# Mutations in a minibinder against a DUF2807 domain-containing protein

The target is a DUF2807 domain-containing protein from Pedobacter sp.

Target sequence: MQSLNATGGSDVYTENTLKSDALYLTASGGSDLKLTLAVKDLSLTVSGGSDAELKGSGENMQATASGGSDIDAFDFAVSNAKVSVTGGSDANVNVSKALEASATGGSDISYKGNAVLKQTSSSKSGDIKRVK

Starting binder sequence: ERARIRVVFDPARLRREGLLESARASVTFRDANGRTVAFRAVLRDDGPGLIPSGANRFRVDFDKERDEVVVDFEVDQPSQ

This is the structural model for those sequences.
Amino acid sequence: MQSLNATGGSDVYTENTLKSDALYLTASGGSDLKLTLAVKDLSLTVSGGSDAELKGSGENMQATASGGSDIDAFDFAVSNAKVSVTGGSDANVNVSKALEASATGGSDISYKGNAVLKQTSSSKSGDIKRVK
Amino acid sequence: ERARIRVVFDPARLRREGLLESARASVTFRDANGRTVAFRAVLRDDGPGLIPSGANRFRVDFDKERDEVVVDFEVDQPSQ
């Protein structure tokens, strides 16, 4: 198990592919991540105006964004994902088998891939949609 | 072979975004063997600096012309 935590305006980049069986990522306080990953299990939390851009692939992803934070993972292909966004946060994900999604508080989830969408939470201010 | 990670603390960006007064940048990386790379970047009167925590396997560069701290470190990965 590997973990990376960045806070207080730390910007983190991979220069090549980071490989892991289980990787836990946290970014907060305006910290941004730009990572290329080859993982089995990914847990990602971004908050406080932090953004994450992911490339590469994985099997399972659990992702949370809040407080005006964004996740851009269209180029990060996973088989299964659980994605929760709130507080004006957005997530872009690429999922091939199964997606659980929750978008509230003016937040949007866009997904591509052939995943079956199961269990959604919606309010009138959140949107979950498939894109090309 | 080894994963290469770069971390940047940039006071000019933080100043432009209104984040400089609250900025106490901290990064912790824990590898699969429980070994860590950890540090905090700070801003002093004479420019940005770094406070390492624990045993450290990283290289630090101070870019005086850009007034930023750049930390590079490497992580062991499975080989084929």

Every structure, and every gain, loss or lack of change in binding, is computed rather than measured.

Candidate 1. A colleague thinks that p.Leu14Lys, in the binder's first helix, weakens binding relative to the starting design. Do you agree? Prediction: yes, binding is much weaker. Leu14 rests against target Gly9, whereas lysine finds no lasting contact, and binder Arg13 loses its hydrogen bond to the Gly9 backbone. This glycine loop probably suits a nonpolar neighbour better than a flexible, charged one.

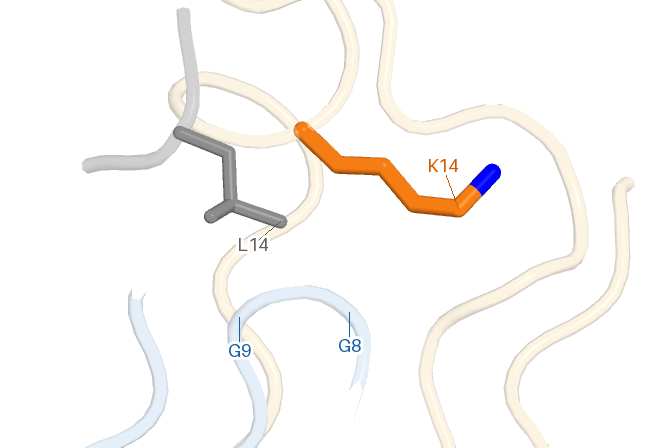
Binder mutation p.Leu14Lys, with the old side chain in gray, the new one in orange, and target Gly8 and Gly9 in blue. In every panel, a dashed line is a polar contact in that particular model; the description keeps to bonds found in a majority of the models.

Candidate 2. Is the loop mutation p.Ala23Ser favourable or unfavourable for binding? Prediction: favourable. Ala23 only grazes target Gly8, and serine makes no persistent contact, so the contacts do not explain the gain. Ser23 is carried forward in the best design so far.

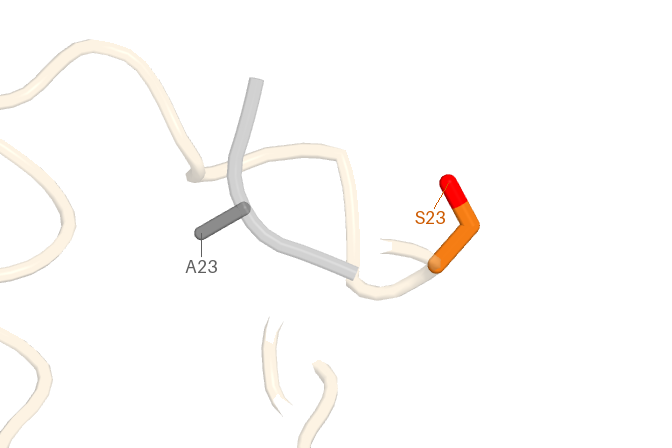
Mutation p.Ala23Ser, with the old binder laid onto the new pose and no target residue near enough to draw.

Candidate 3. If we make p.Ala3Pro/p.Arg4Lys in the first strand, do we lose affinity? Prediction: yes, affinity falls. Proline still touches target Leu18, and lysine keeps the backbone hydrogen bonds to target Glu15 and Asn16 but loses arginine's packing against Asn16. Binder Gln77 also lets go of target Thr17 and Lys19. Proline may strain the strand, though either mutation could be responsible.

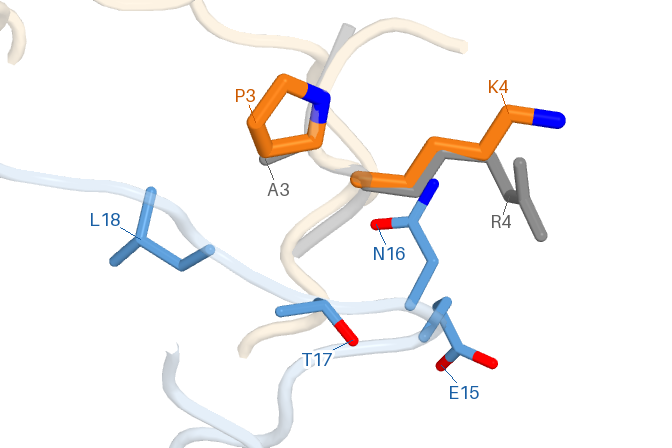
Mutations p.Ala3Pro/p.Arg4Lys with target Glu15, Asn16, Thr17 and Leu18.

Candidate 4. True or false: p.Val69Ile, in the sixth strand, strengthens binding? Prediction: true, binding improves. Neither side chain has a stable contact with the target. The extra carbon might fill space within the binder, but the interface itself offers no explanation. Ile69 joins Ser23 in the best design so far.

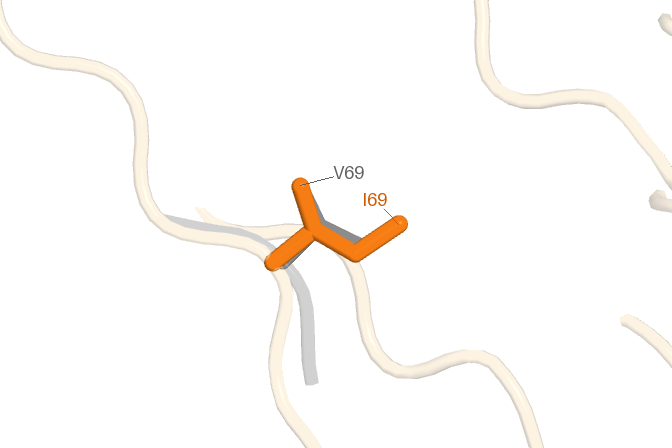
Mutation p.Val69Ile, with no target residue near enough to draw.

Candidate 5. Does p.Phe29Glu/p.Gln77Glu improve binding, or is it a liability? Prediction: it is a serious liability. In the second strand, Phe29 lies against target Gln2 and Leu4, while glutamate only brushes Met1 and Gln2. Binder loop position 77 loses its hydrogen bonds to the backbone of target Thr17 and Lys19. The pose shifts, and binder Ser26 loses its backbone pairing with target Thr7. A charge beside nonpolar Leu4 is a plausible cause, although the two mutations are not separated.

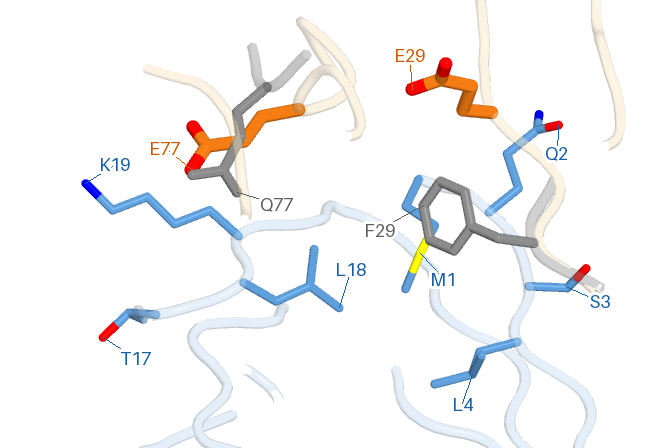
Mutations p.Phe29Glu/p.Gln77Glu with target Met1 to Leu4 and Thr17 to Lys19.

Candidate 6. Is a colleague justified in expecting p.Arg6Gln/p.Leu14Asn to bind more poorly than the best design so far? Prediction: yes, binding weakens. In the first strand, Gln6 keeps the backbone pairing with target Tyr13 but gives up arginine's packing against that residue and its salt bridge to target Glu15. Asn14 trades leucine's contact with target Gly9 for a hydrogen bond to the Gly8 backbone, which apparently does not repay the combined losses.

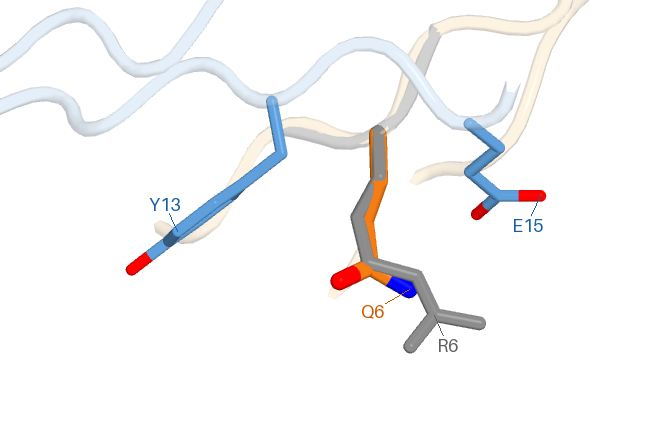
Mutation p.Arg6Gln with target Tyr13 and Glu15.

Candidate 7. Would you call the loop mutation p.Ala25Val favourable or unfavourable? Prediction: strongly unfavourable. Both residues sit against target Gly8. Elsewhere, binder Val7 replaces Val27 against target Val12, and binder Arg13 gains a salt bridge to target Asp11. These exchanges hardly explain so large a drop. Perhaps branched valine fits poorly where the binder approaches the target's glycine backbone.

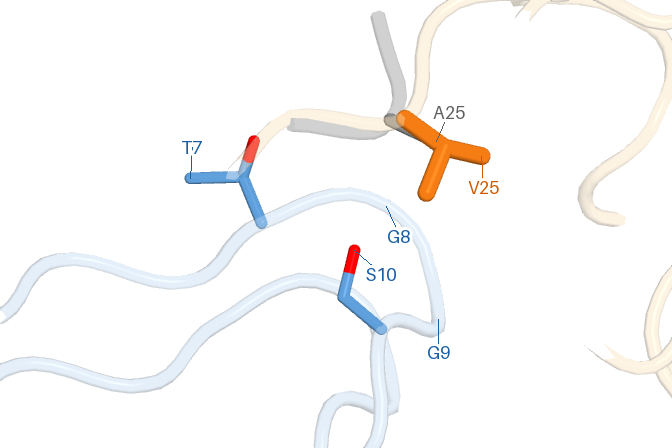
Mutation p.Ala25Val with target Thr7, Gly8, Gly9 and Ser10.

Candidate 8. Do we lose affinity with p.Ala3Arg/p.Ala25Val? Prediction: yes, affinity falls sharply. The two alanines touch target Leu18 and Gly8, respectively, but the mutant cannot be placed reliably on the target, so its contacts are unknown. Val25 is already damaging alone, which leaves the effect of Arg3 unresolved.

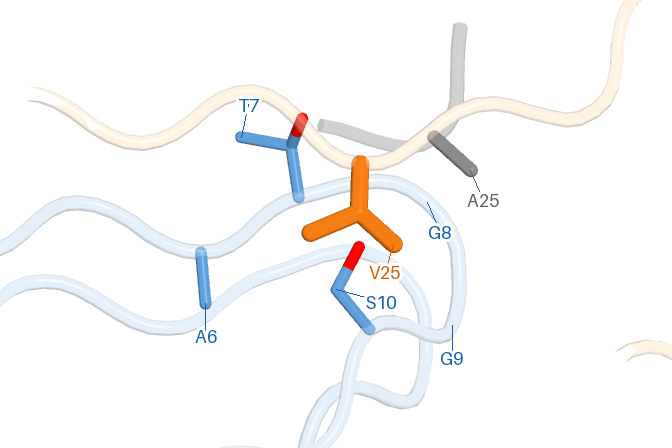
Mutation p.Ala25Val, with the candidate laid onto the earlier design's pose beside target Ala6 to Ser10.

Candidate 9. True or false: p.Phe29Val/p.Gln77Glu strengthens binding? Prediction: false, binding gets weaker. Val29 reaches target Leu4 but no longer Gln2. Glu77 keeps the packing and hydrogen bond at target Lys19 but loses the bond to the Thr17 backbone, perhaps because it lacks glutamine's side-chain donor. This candidate differs from candidate 5 only at position 29, so its milder loss suggests that a nonpolar residue is tolerated there better than an acidic one.

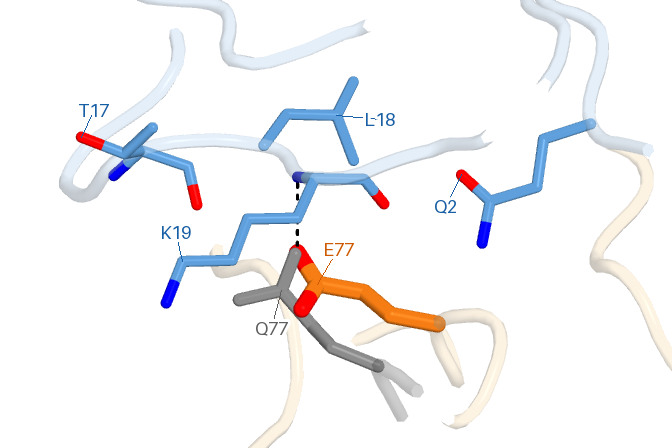
Mutation p.Gln77Glu with target Gln2, Thr17, Leu18 and Lys19.

Candidate 10. Is p.Arg24Glu/p.Ser26Leu an improvement or a liability? Prediction: it improves binding. Loop position 24 keeps its backbone hydrogen bond to target Thr7. In the second strand, Leu26 gives up serine's side-chain bond to Thr7 but retains the backbone bonds to target Thr7 and Ser10. Binder Val7 and Phe29 gain packing against target Val12 and Ser3, respectively, and binder Arg13 bonds to the target's Gly9 backbone. The pair may seat the strands better, though neither can be credited alone. Both enter the best design so far.

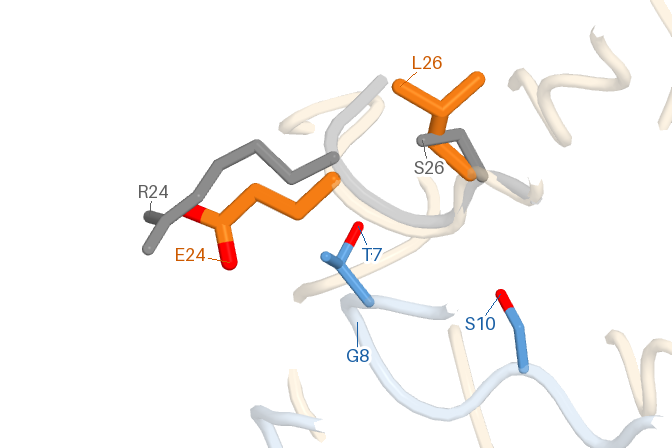
Mutations p.Arg24Glu/p.Ser26Leu with target Thr7, Gly8 and Ser10.

Candidate 11. A colleague suspects that p.Ala32Leu/p.Gln77Asn binds more poorly than the best design so far. What is your view? Prediction: binding is comparable. Both loop positions keep their partners, Leu32 touching target Gln2 and Asn77 bonding to the backbone of target Thr17 and Lys19. The contacts of binder Val7 with target Val12 and of binder Phe29 with target Ser3 disappear at no evident cost. Neither mutation is kept.

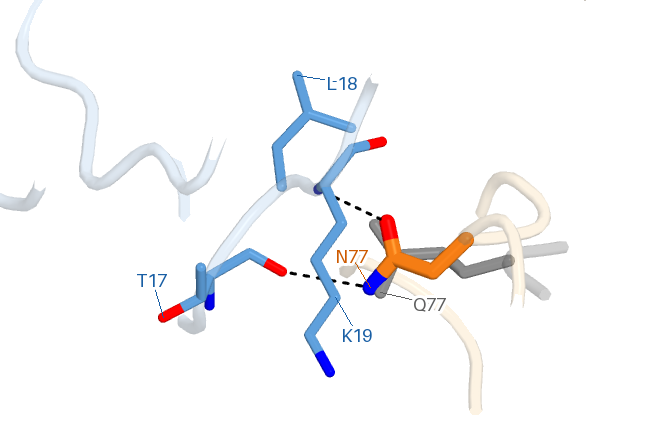
Mutation p.Gln77Asn with target Thr17, Leu18 and Lys19.

Candidate 12. Is p.Asp46Gly, in a binder loop, favourable or unfavourable? Prediction: unfavourable. Neither residue engages the target steadily, so the effect seems indirect. Binder Leu14 leaves target Gly9, and binder Glu24 loses its bond to target Thr7. Binder Arg13 now merely touches Gly9 and bonds instead to the backbone of target Gly29. Glycine's flexibility may loosen the fold that positions these residues.

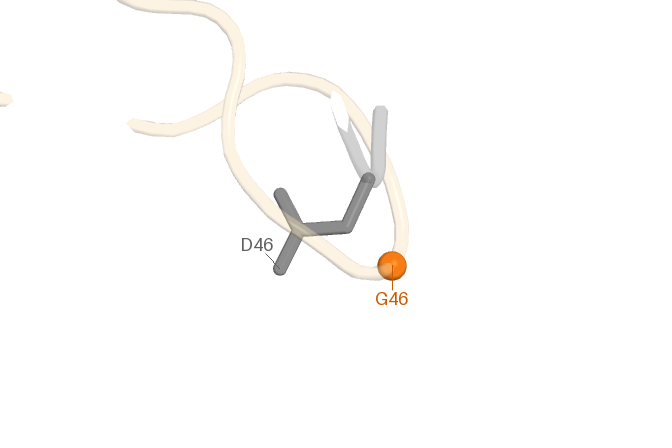
Mutation p.Asp46Gly, with no target residue near enough to draw.

Candidate 13. If we introduce p.Ala32Leu/p.Phe58Pro, does affinity fall? Prediction: yes, by a large margin. Leu32 touches target Met1 as well as Gln2, while position 58, in the fifth strand, has no lasting target contact before or after. Binder Leu14 leaves target Gly9, and binder Arg13 exchanges its bonds to target Gly9 and Gly30 for packing against Gly9 and a bond to Gly29. Since Leu32 is tolerated in candidate 11, suspicion falls on proline, which lacks the backbone NH used in strand pairing.

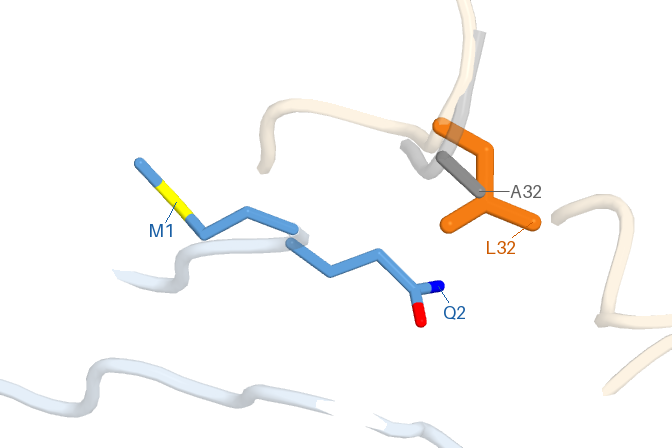
Mutation p.Ala32Leu with target Met1 and Gln2.

Candidate 14. True or false: p.Gln77Asn alone strengthens binding? Prediction: false, binding is essentially unchanged. The shorter amide still bonds to the backbone of target Thr17 and Lys19 and rests against Lys19, while binder Phe29 loses touch with target Ser3. Either amide seems to serve, and Gln77 stays.

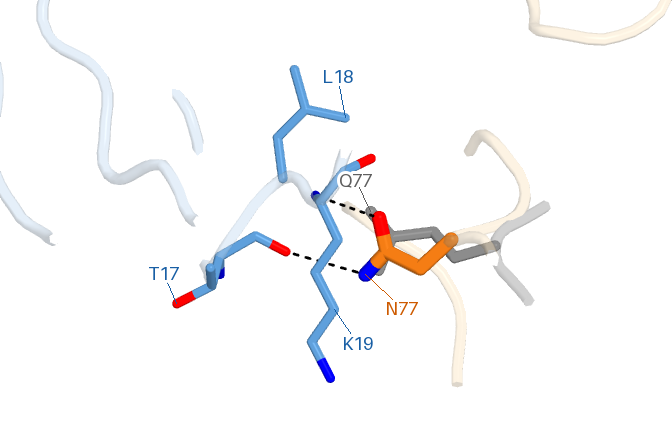
Mutation p.Gln77Asn beside target Thr17, Leu18 and Lys19.

Candidate 15. Does p.Phe58Pro/p.Gln77Asn help binding or hinder it? Prediction: it hinders binding severely. Asn77 preserves glutamine's contacts and is neutral alone, which points to Pro58, despite its lack of steady target contact. Binder Arg13 and Leu14 rearrange as in candidate 13, and a new contact between binder Pro78 and target Ser20 does not compensate. Losing the aromatic ring, or distorting the strand, probably disturbs the support for the helix.

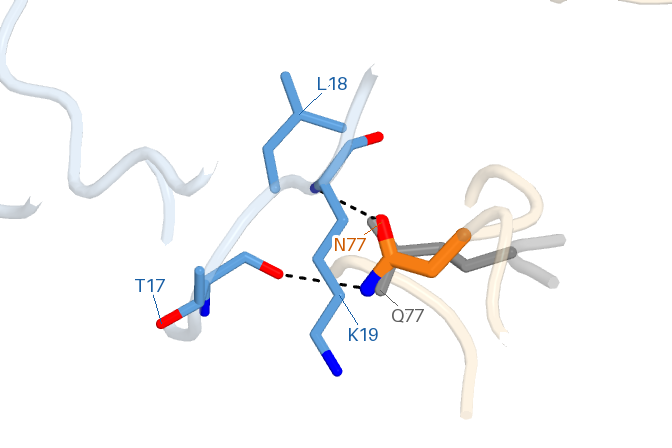
Mutation p.Gln77Asn, shown with target Thr17, Leu18 and Lys19.

Candidate 16. Is it true, as a colleague thinks, that p.Ala32Leu alone binds more poorly than the best design so far? Prediction: no, binding is comparable. Leucine touches target Gln2 as alanine does, and binder Val7 and Phe29 shed the same contacts as in candidate 11. The added bulk appears to bring nothing, and Ala32 stays.

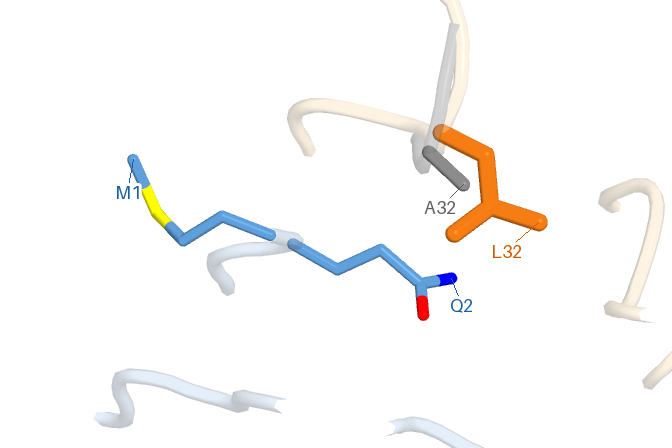
Mutation p.Ala32Leu beside target Met1 and Gln2.

The best design overall is candidate 10, carrying p.Ala23Ser/p.Arg24Glu/p.Ser26Leu/p.Val69Ile. It is predicted to bind far better than the starting design, with a confidently modelled interface.

Final binder sequence: ERARIRVVFDPARLRREGLLESSEALVTFRDANGRTVAFRAVLRDDGPGLIPSGANRFRVDFDKERDEIVVDFEVDQPSQ

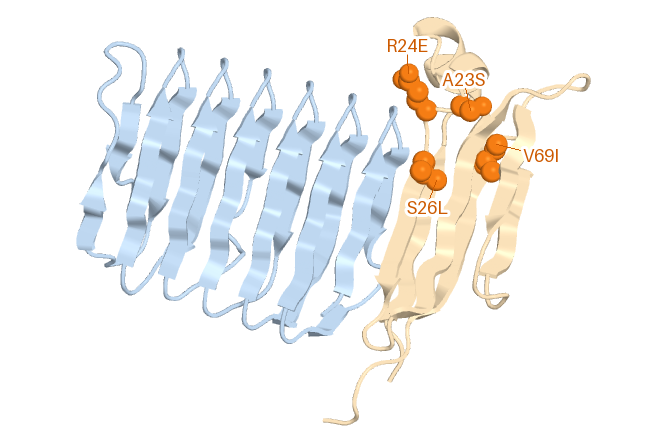
The whole final complex, with the target in pale blue, the binder in pale orange and the side chains that differ from the start as orange spheres.

What, then, does this target want from a binder? The predictions favour two strands that pair with its backbone: binder positions 4, 6 and 8 with target Glu15, Tyr13 and Asp11, and binder positions 26, 28 and 30 with target Thr7, Asn5 and Ser3. Against target Gly8 and Gly9, they favour small Ala25 and nonpolar Leu14, with binder Arg13 bonding to the backbone of target Gly9 and Gly30. On the less certain evidence of paired mutations, they also favour a large nonpolar residue at 29 beside target Leu4, arginine at 6 opposite target Glu15, and an amide at 77, where glutamine and asparagine both serve. Position 32 accepts alanine or leucine.

The predicted gains come from Ser23, Ile69 and the Glu24/Leu26 pair, none of which adds a direct contact of its own, so support for the interface appears to matter too. The predictions likewise favour keeping Asp46 and Phe58. They argue against lysine at 14, valine at 25, an acid at 29, glycine at 46 and proline in the strand at 58.